Tuning a nanobody against an OmpA family protein

A glutamate stands near the end of a helix in an OmpA family protein from Azospirillum, its negative charge right beside the positive charge of an arginine. This protein, possibly one domain of a longer chain, was the target for a nanobody of 122 residues. The structures and binding effects described here were all computed, and none was measured.

Target sequence: MELLTVLFDGTATALPEPAQTRLDTIAERMNANPQLRLQIRSYASGTPETAREARQLSLARALAVRERLGTAGIASTRVDIRAMGMEAAGGAPDRLDVEFLNQ

Starting nanobody: QVQLQESGGGLVQAGGSLRLSCAASGRTFDIFVMGWFRQAPGKEREFVAAVFWSTGSTYNADSVKGRFTISRDNAKNTVSLQMNSLKPEDTAVYYCAAGLFRRGGSGRYDYWGQGTQVTVSS

Backbone model:
Amino acid sequence: MELLTVLFDGTATALPEPAQTRLDTIAERMNANPQLRLQIRSYASGTPETAREARQLSLARALAVRERLGTAGIASTRVDIRAMGMEAAGGAPDRLDVEFLNQ
Amino acid sequence: QVQLQESGGGLVQAGGSLRLSCAASGRTFDIFVMGWFRQAPGKEREFVAAVFWSTGSTYNADSVKGRFTISRDNAKNTVSLQMNSLKPEDTAVYYCAAGLFRRGGSGRYDYWGQGTQVTVSS
Repeated sequence: MELLTVLFDGTATALPEPAQTRLDTIAERMNANPQLRLQIRSYASGTPETAREARQLSLARALAVRERLGTAGIASTRVDIRAMGMEAAGGAPDRLDVEFLNQ
Repeated sequence: QVQLQESGGGLVQAGGSLRLSCAASGRTFDIFVMGWFRQAPGKEREFVAAVFWSTGSTYNADSVKGRFTISRDNAKNTVSLQMNSLKPEDTAVYYCAAGLFRRGGSGRYDYWGQGTQVTVSS
């Protein structure tokens, strides 16, 4: 099962076009198999002093993904959001990762 | 309202093939996806395969990939499941299902057939 990583510029929350296409493919699979659920872990760069803003930005990024999936027919209860803010231990600090939950 | 009727089940020896069919009737204009599920005794119902009505895109469960092929016939409002290289573990009641598109909920199958028994003997 492939994972999807979406990179963001600066403070952007808009989904890049390649990510939109991949999310539509993920949604088709989820519409075919109702037993599939997703988790989204989202991140945003920040400092200890801006941690709240970073968490809010990371949440906005994750909500953009959930909205796209919703327009493609996926109920929000099938999408688990983890807005991590600046807590990226590795990798790009302005990103989100999408994966299927084990079921 | 959509009514679904399966046919084509039966007894077959391991390694053999069967073709299941599902006829949809009633208000079929809004069908978004049709699929096959199966349930063996004492087990939960599981997804087998699906086809999207407008695009023709198909998806199979990993357990049947390469052996089962779902197809549609728009002219007859039917969906078929070609099952090849059958194994005893494929023994189950097979259900046809259909779903309508709804924002935030279209991954649900709203209509179900009565089921058709497939038995694979070793």

The glutamate is target E28. It shares a helical stretch with T25, R29, N31 and A32, which gives way to a loop of N33, P34 and Q35. Both chains are numbered sequentially, so nanobody positions do not follow an antibody numbering scheme. Every mutation was made in the nanobody, and each mutant was built from the current lead and compared with it. The first lead was the starting design, which could not be placed on the target with confidence.

Against the target, G105->Y in CDR3 made for a worse predicted binder. Tyrosine put a bulky ring where glycine had allowed the loop to bend freely. Neither version had a dependable position on the target, so contacts could not explain the decline, and G105 stayed.

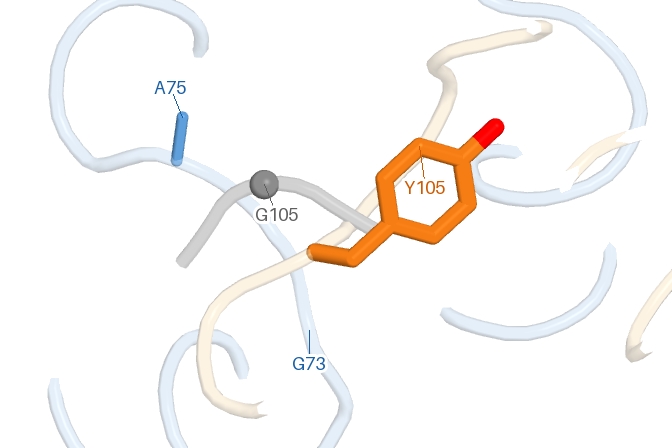
G105->Y near target G73 and A75, with the old side chain in gray, the new one in orange and target residues in blue. Only one of the repeated predictions is pictured each time, with dashes for its possible hydrogen bonds; a bond that most other predictions lack is treated as absent in the text.

Next came L100->D, also in CDR3, which improved predicted binding. The mutant could be placed on the target, although D100 itself made no lasting contact with it. Trading a hydrophobic side chain for a short acidic one may have changed how the loop settled, but no direct interaction accounted for the gain. This mutant became the current lead.

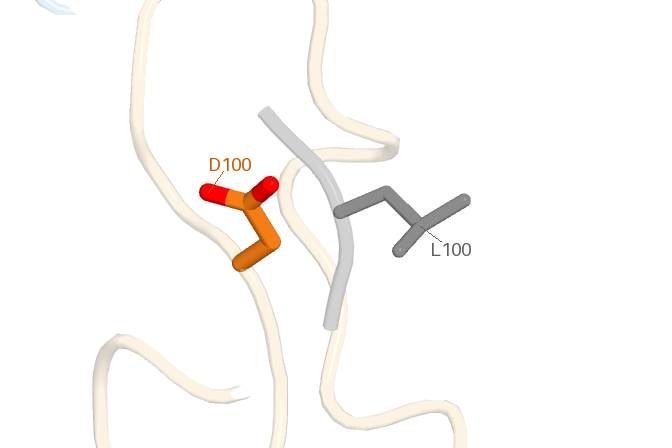
L100->D, with no target residue near enough to be drawn.

The modelled grip of the V33->A mutant on the target tightened greatly. This CDR1 position made no consistent contact as either valine or alanine, and the changes appeared elsewhere. In CDR2, nanobody F52 gained contact with target N31, while T55 came to rest against target E28 and hydrogen-bonded to it. A backbone hydrogen bond between nanobody F47 and target Q35 was lost. The smaller side chain plausibly left room for its neighbors to seat better, a reminder that a residue can shape an interface without touching the target. V33->A joined L100->D in the current lead.

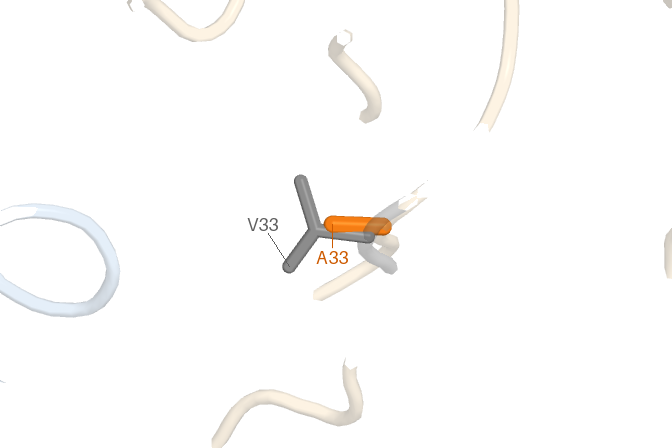
V33->A, with no target residue within drawing range.

The Y59->R mutant lost a great deal of predicted affinity. In the lead, this CDR2 tyrosine hydrogen-bonded to target E28 and lay against E28, R29 and A32. With arginine, no reliable arrangement of the complex emerged. Arginine might seem a natural partner for E28, but it gave up the flat ring and would have brought a positive charge close to target R29. The lead kept Y59.

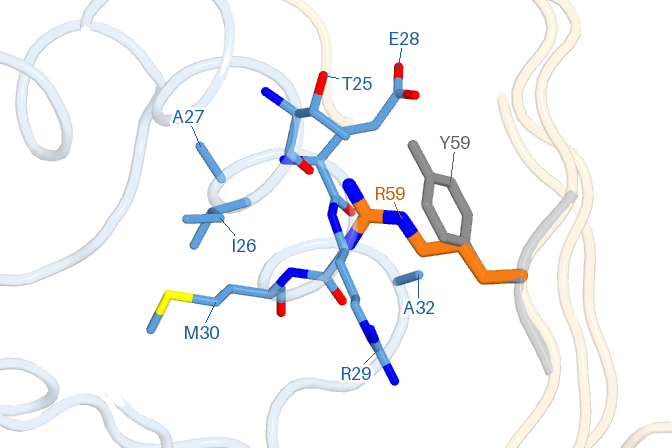
Y59->R laid onto the earlier design's pose, beside target T25, E28, R29 and A32.

Relative to the current lead, Y109->K made the nanobody a far poorer binder in the prediction. This CDR3 tyrosine had covered target A32 and P34 and formed a hydrogen bond with the backbone of A32. The lysine mutant could not be confidently docked. Alanine and proline offer small nonpolar surfaces that suit a ring, and a flexible chain with a charged tip was probably a poor cover for them.

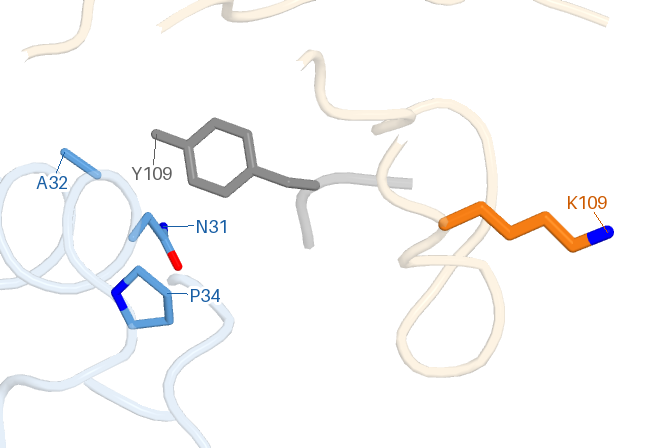
Y109->K overlaid on the earlier design's pose, with target N31, A32 and P34.

The computed affinity of the Y109->E mutant came out far behind that of the lead. Again the tyrosine's contacts with target A32 and P34 gave way to an uncertain placement. Since both signs of charge had fared badly, the likelier problem was the missing tyrosine, or the cost of burying any charge there.

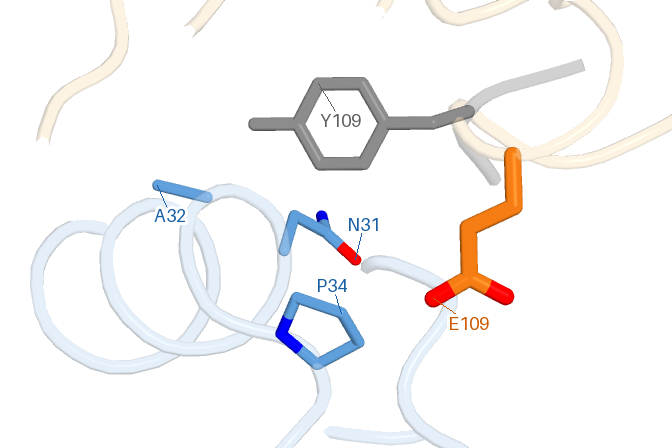
Y109->E superimposed on the earlier design's pose, next to target N31, A32 and P34.

Against the target, Y59->L made for a worse predicted binder. Leucine still touched target R29, but it lacked the tyrosine's hydrogen bond to E28 and its contacts with E28 and A32. The surrounding interface shifted too. Nanobody F32 met target E28, and F47 met P34 and formed a backbone hydrogen bond with Q35. Meanwhile, the hydrogen bonds from nanobody R45 to Q35 and from T55 to E28 disappeared, as did the contact between F52 and N31. The loss was milder than with arginine, suggesting that an uncharged, hydrophobic side chain could do part of the tyrosine's job. Y59 was retained.

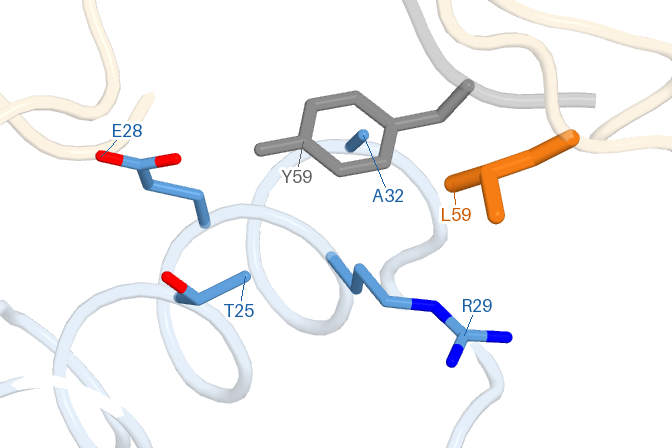
Y59->L among target T25, E28, R29 and A32.

Then came Y109->R, which sharply worsened predicted binding. Arginine has a flat end group and can donate hydrogen bonds, so in principle it could mimic some of what tyrosine did at target A32 and P34. Yet the mutant had no trustworthy binding position, consistent with this uncharged patch being a poor home for a charged group.

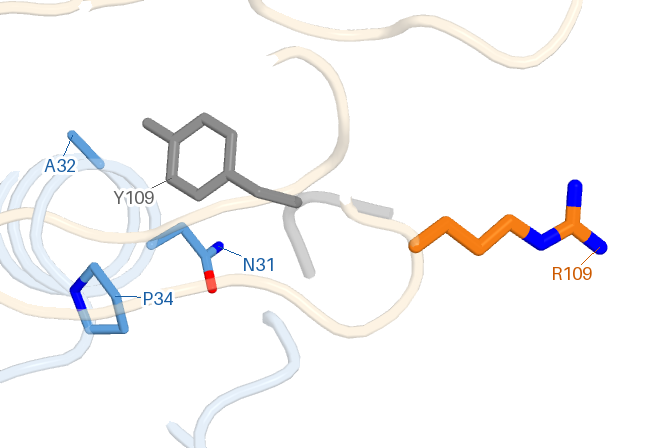
Y109->R placed on the earlier design's pose, alongside target N31, A32 and P34.

The predicted grip of the Y109->H mutant loosened greatly. Histidine preserved an aromatic ring, but the complex was again left without a well-defined structure. Its smaller, more polar ring may have been unable both to cover target A32 and P34 and to reach the backbone of A32. Aromatic character alone was apparently not enough, and the lead kept Y109.

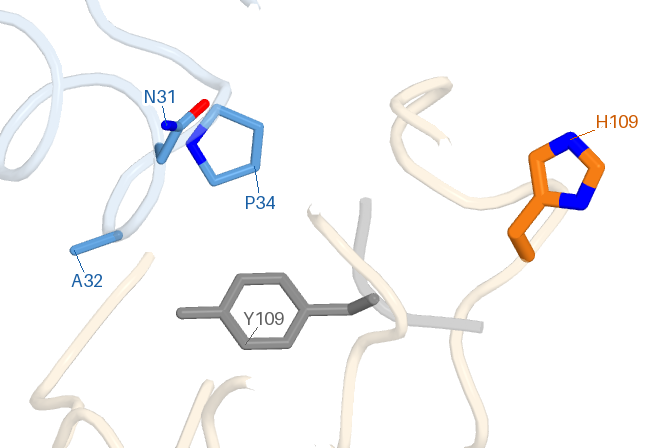
Y109->H shown on the earlier design's pose, with target N31, A32 and P34.

The F101->Y mutant lost much of its predicted affinity. This CDR3 residue leaned against target N31 both before and after the mutation, which added only a hydroxyl. Nanobody T55 no longer nestled against target E28, and F47 regained its backbone hydrogen bond to Q35. The hydroxyl found no hydrogen-bonding partner on the target and may have nudged the nanobody out of position, though these modest changes did not fully explain so large a loss. F101 stayed.

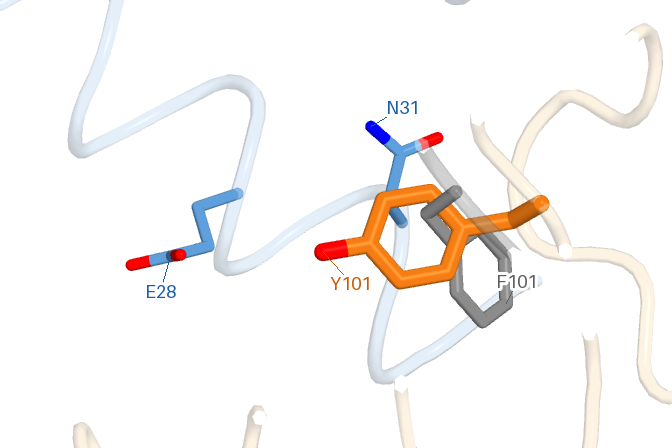
F101->Y beside target E28 and N31.

Relative to the current lead, F52->T was predicted to give a much poorer binder. The CDR2 phenylalanine had spanned target E28, N31 and A32, whereas threonine reached only E28, and nanobody T55 lost its close fit against E28. Nanobody F101 picked up contact with A32. Nanobody R103 formed a salt bridge with target D24 but also came near the like charge of target R68. These new contacts evidently did not make up for removing a broad ring from the face of the helix.

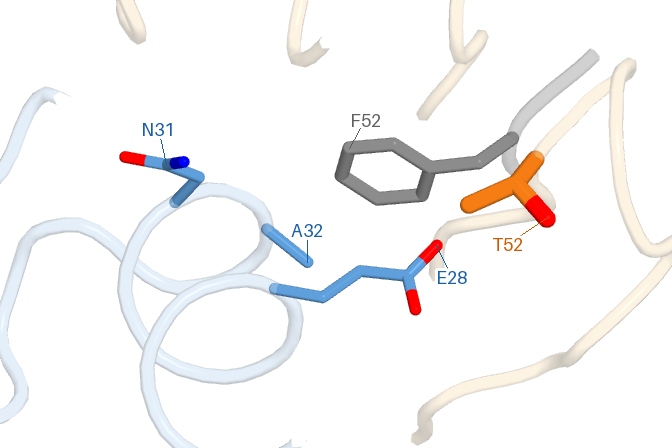
F52->T facing target E28, N31 and A32.

The predicted affinity of the F52->H mutant fell far behind the lead's. Where phenylalanine had lain across target E28, N31 and A32, histidine yielded no convincing model of the complex. Although these target residues include polar groups, their carbon atoms form a surface that seemed to need a larger, less polar ring.

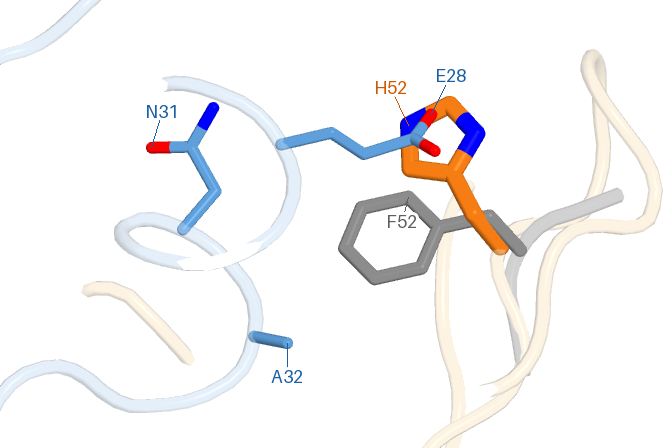
F52->H laid over the earlier design's pose, near target E28, N31 and A32.

Against the target, F52->L made for a far worse binder in the model. Leucine kept the contact with target E28 but lost N31 and A32, and nanobody T55 lost both its hydrogen bond and its snug contact with E28. Hydrophobicity alone therefore seemed insufficient. Taken together, the substitutions at this position suggested that phenylalanine's size and flat, nonpolar face bridged the helix and helped hold T55 in place. The lead kept F52.

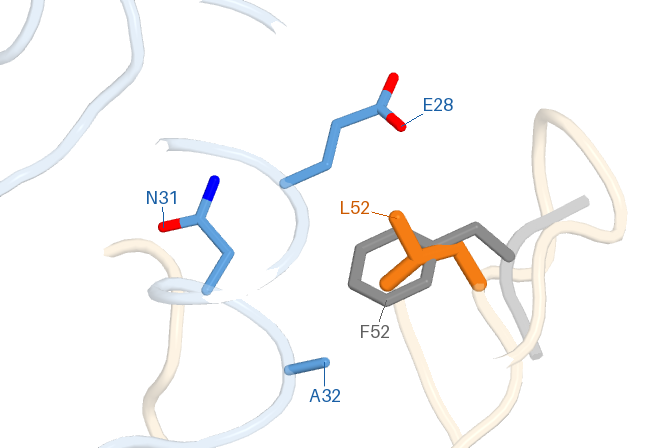
F52->L with target E28, N31 and A32.

Next was F101->L, which worsened predicted binding. Leucine still touched target N31, but nanobody F52 lost its contact with that residue and T55 lost its close fit against E28. Nanobody F47 gained the backbone hydrogen bond to target Q35, and R103 approached the positive charge of target R68. The penalty was smaller than with tyrosine, so this position may tolerate a change of shape better than an added polar group. Phenylalanine remained preferable to both.

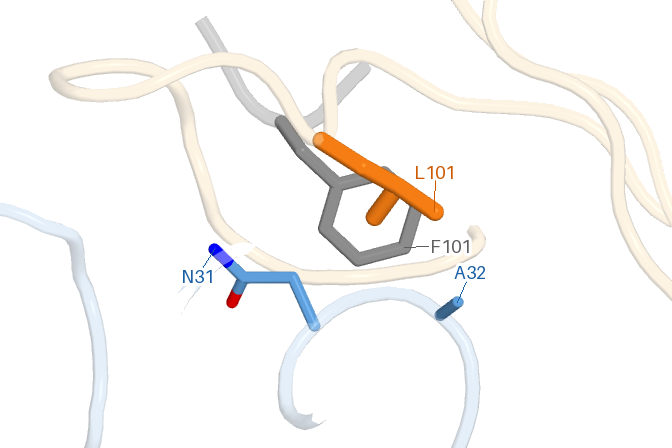
F101->L next to target N31 and A32.

The modelled grip of the Y59->K mutant loosened markedly. The tyrosine's hydrogen bond to target E28 and its contacts with E28, R29 and A32 were replaced by no dependable interface at all. Lysine thus echoed arginine, supporting the inference that a positive charge could not substitute for the ring, even with a glutamate nearby. Y59 stayed.

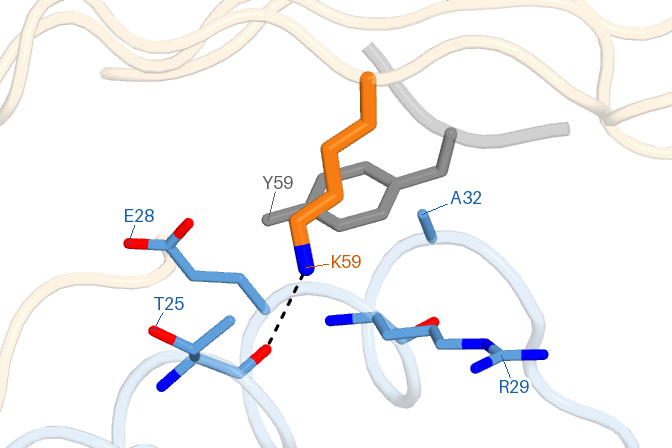
Y59->K set on the earlier design's pose, among target T25, E28, R29 and A32.

The S57->N mutant gained predicted affinity. Serine at this CDR2 position had only grazed target E28, while asparagine formed a hydrogen bond with it. Farther away, nanobody framework residue D62 gained a hydrogen bond to target Q103. The longer side chain probably brought a neutral donor within reach of the carboxylate while leaving the nearby rings in place. S57->N was carried into the current lead alongside L100->D and V33->A.

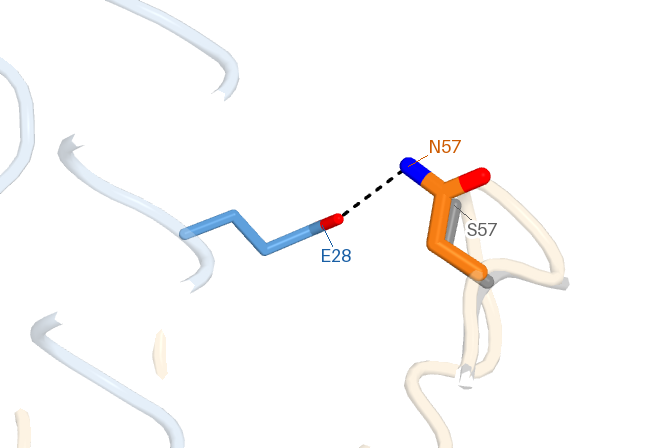
S57->N beside target E28.

Relative to this new lead, F101->S gave a far poorer predicted binder. Phenylalanine had rested against target N31, but serine made no persistent contact with the target. Nanobody G105 gained a backbone hydrogen bond to N31 and Y109 gained contact with P34, without rescuing the result. Along with the tyrosine and leucine mutants, this pointed to a need for a large, wholly nonpolar side chain, and F101 was kept.

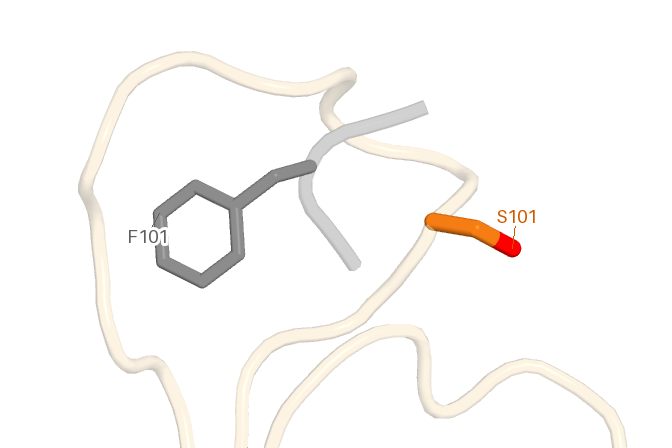
F101->S, with the old binder laid onto the new pose and no target residue close enough to be drawn.

The computed affinity of the R108->Q mutant came out about even with the lead's. Neither side chain at this CDR3 position engaged the target consistently, which fitted the lack of a clear effect from removing the charge. The mutation was not adopted.

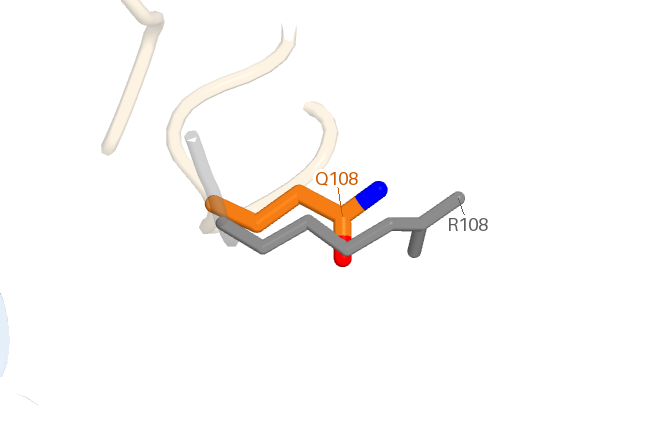
R108->Q, with no target residue near enough to appear.

The best design overall was V33->A/S57->N/L100->D. Its predicted binding was far better than that of the starting nanobody, and its interface was modelled with confidence.

Final nanobody: QVQLQESGGGLVQAGGSLRLSCAASGRTFDIFAMGWFRQAPGKEREFVAAVFWSTGNTYNADSVKGRFTISRDNAKNTVSLQMNSLKPEDTAVYYCAAGDFRRGGSGRYDYWGQGTQVTVSS

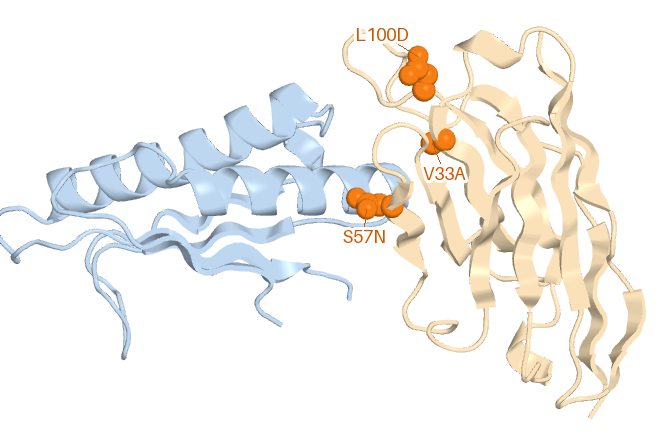
The whole final complex, with the target in pale blue, the nanobody in pale orange and the side chains that differ from the start as orange spheres.

The predictions favored a binder that covered the end of the target helix with aromatic rings and offered neutral hydrogen-bond donors to target E28. Nanobody T55, N57 and Y59 supplied those donors, with Y59 also lying across E28, R29 and A32. Phenylalanine was preferred at nanobody position 52, spanning E28, N31 and A32, and at position 101, against N31. Tyrosine was preferred at position 109, where it met A32 and hydrogen-bonded to its backbone.

Framework residues completed the modelled interface, although none was tested by mutation. Nanobody F37 touched target P34, F47 lay against A32 and N33, and R45 made a backbone hydrogen bond with Q35. Nanobody D62 formed a salt bridge with target R29 and a hydrogen bond with target Q103. Away from direct contact, the predictions favored a small alanine at nanobody position 33 and aspartate over leucine at position 100.

The changes they disfavored were positive charge at position 59, either charge at 109, an added hydroxyl at 101, and smaller replacements for any of the four tested rings. Predicted binding improved when those rings were left intact and the residues around them were adjusted.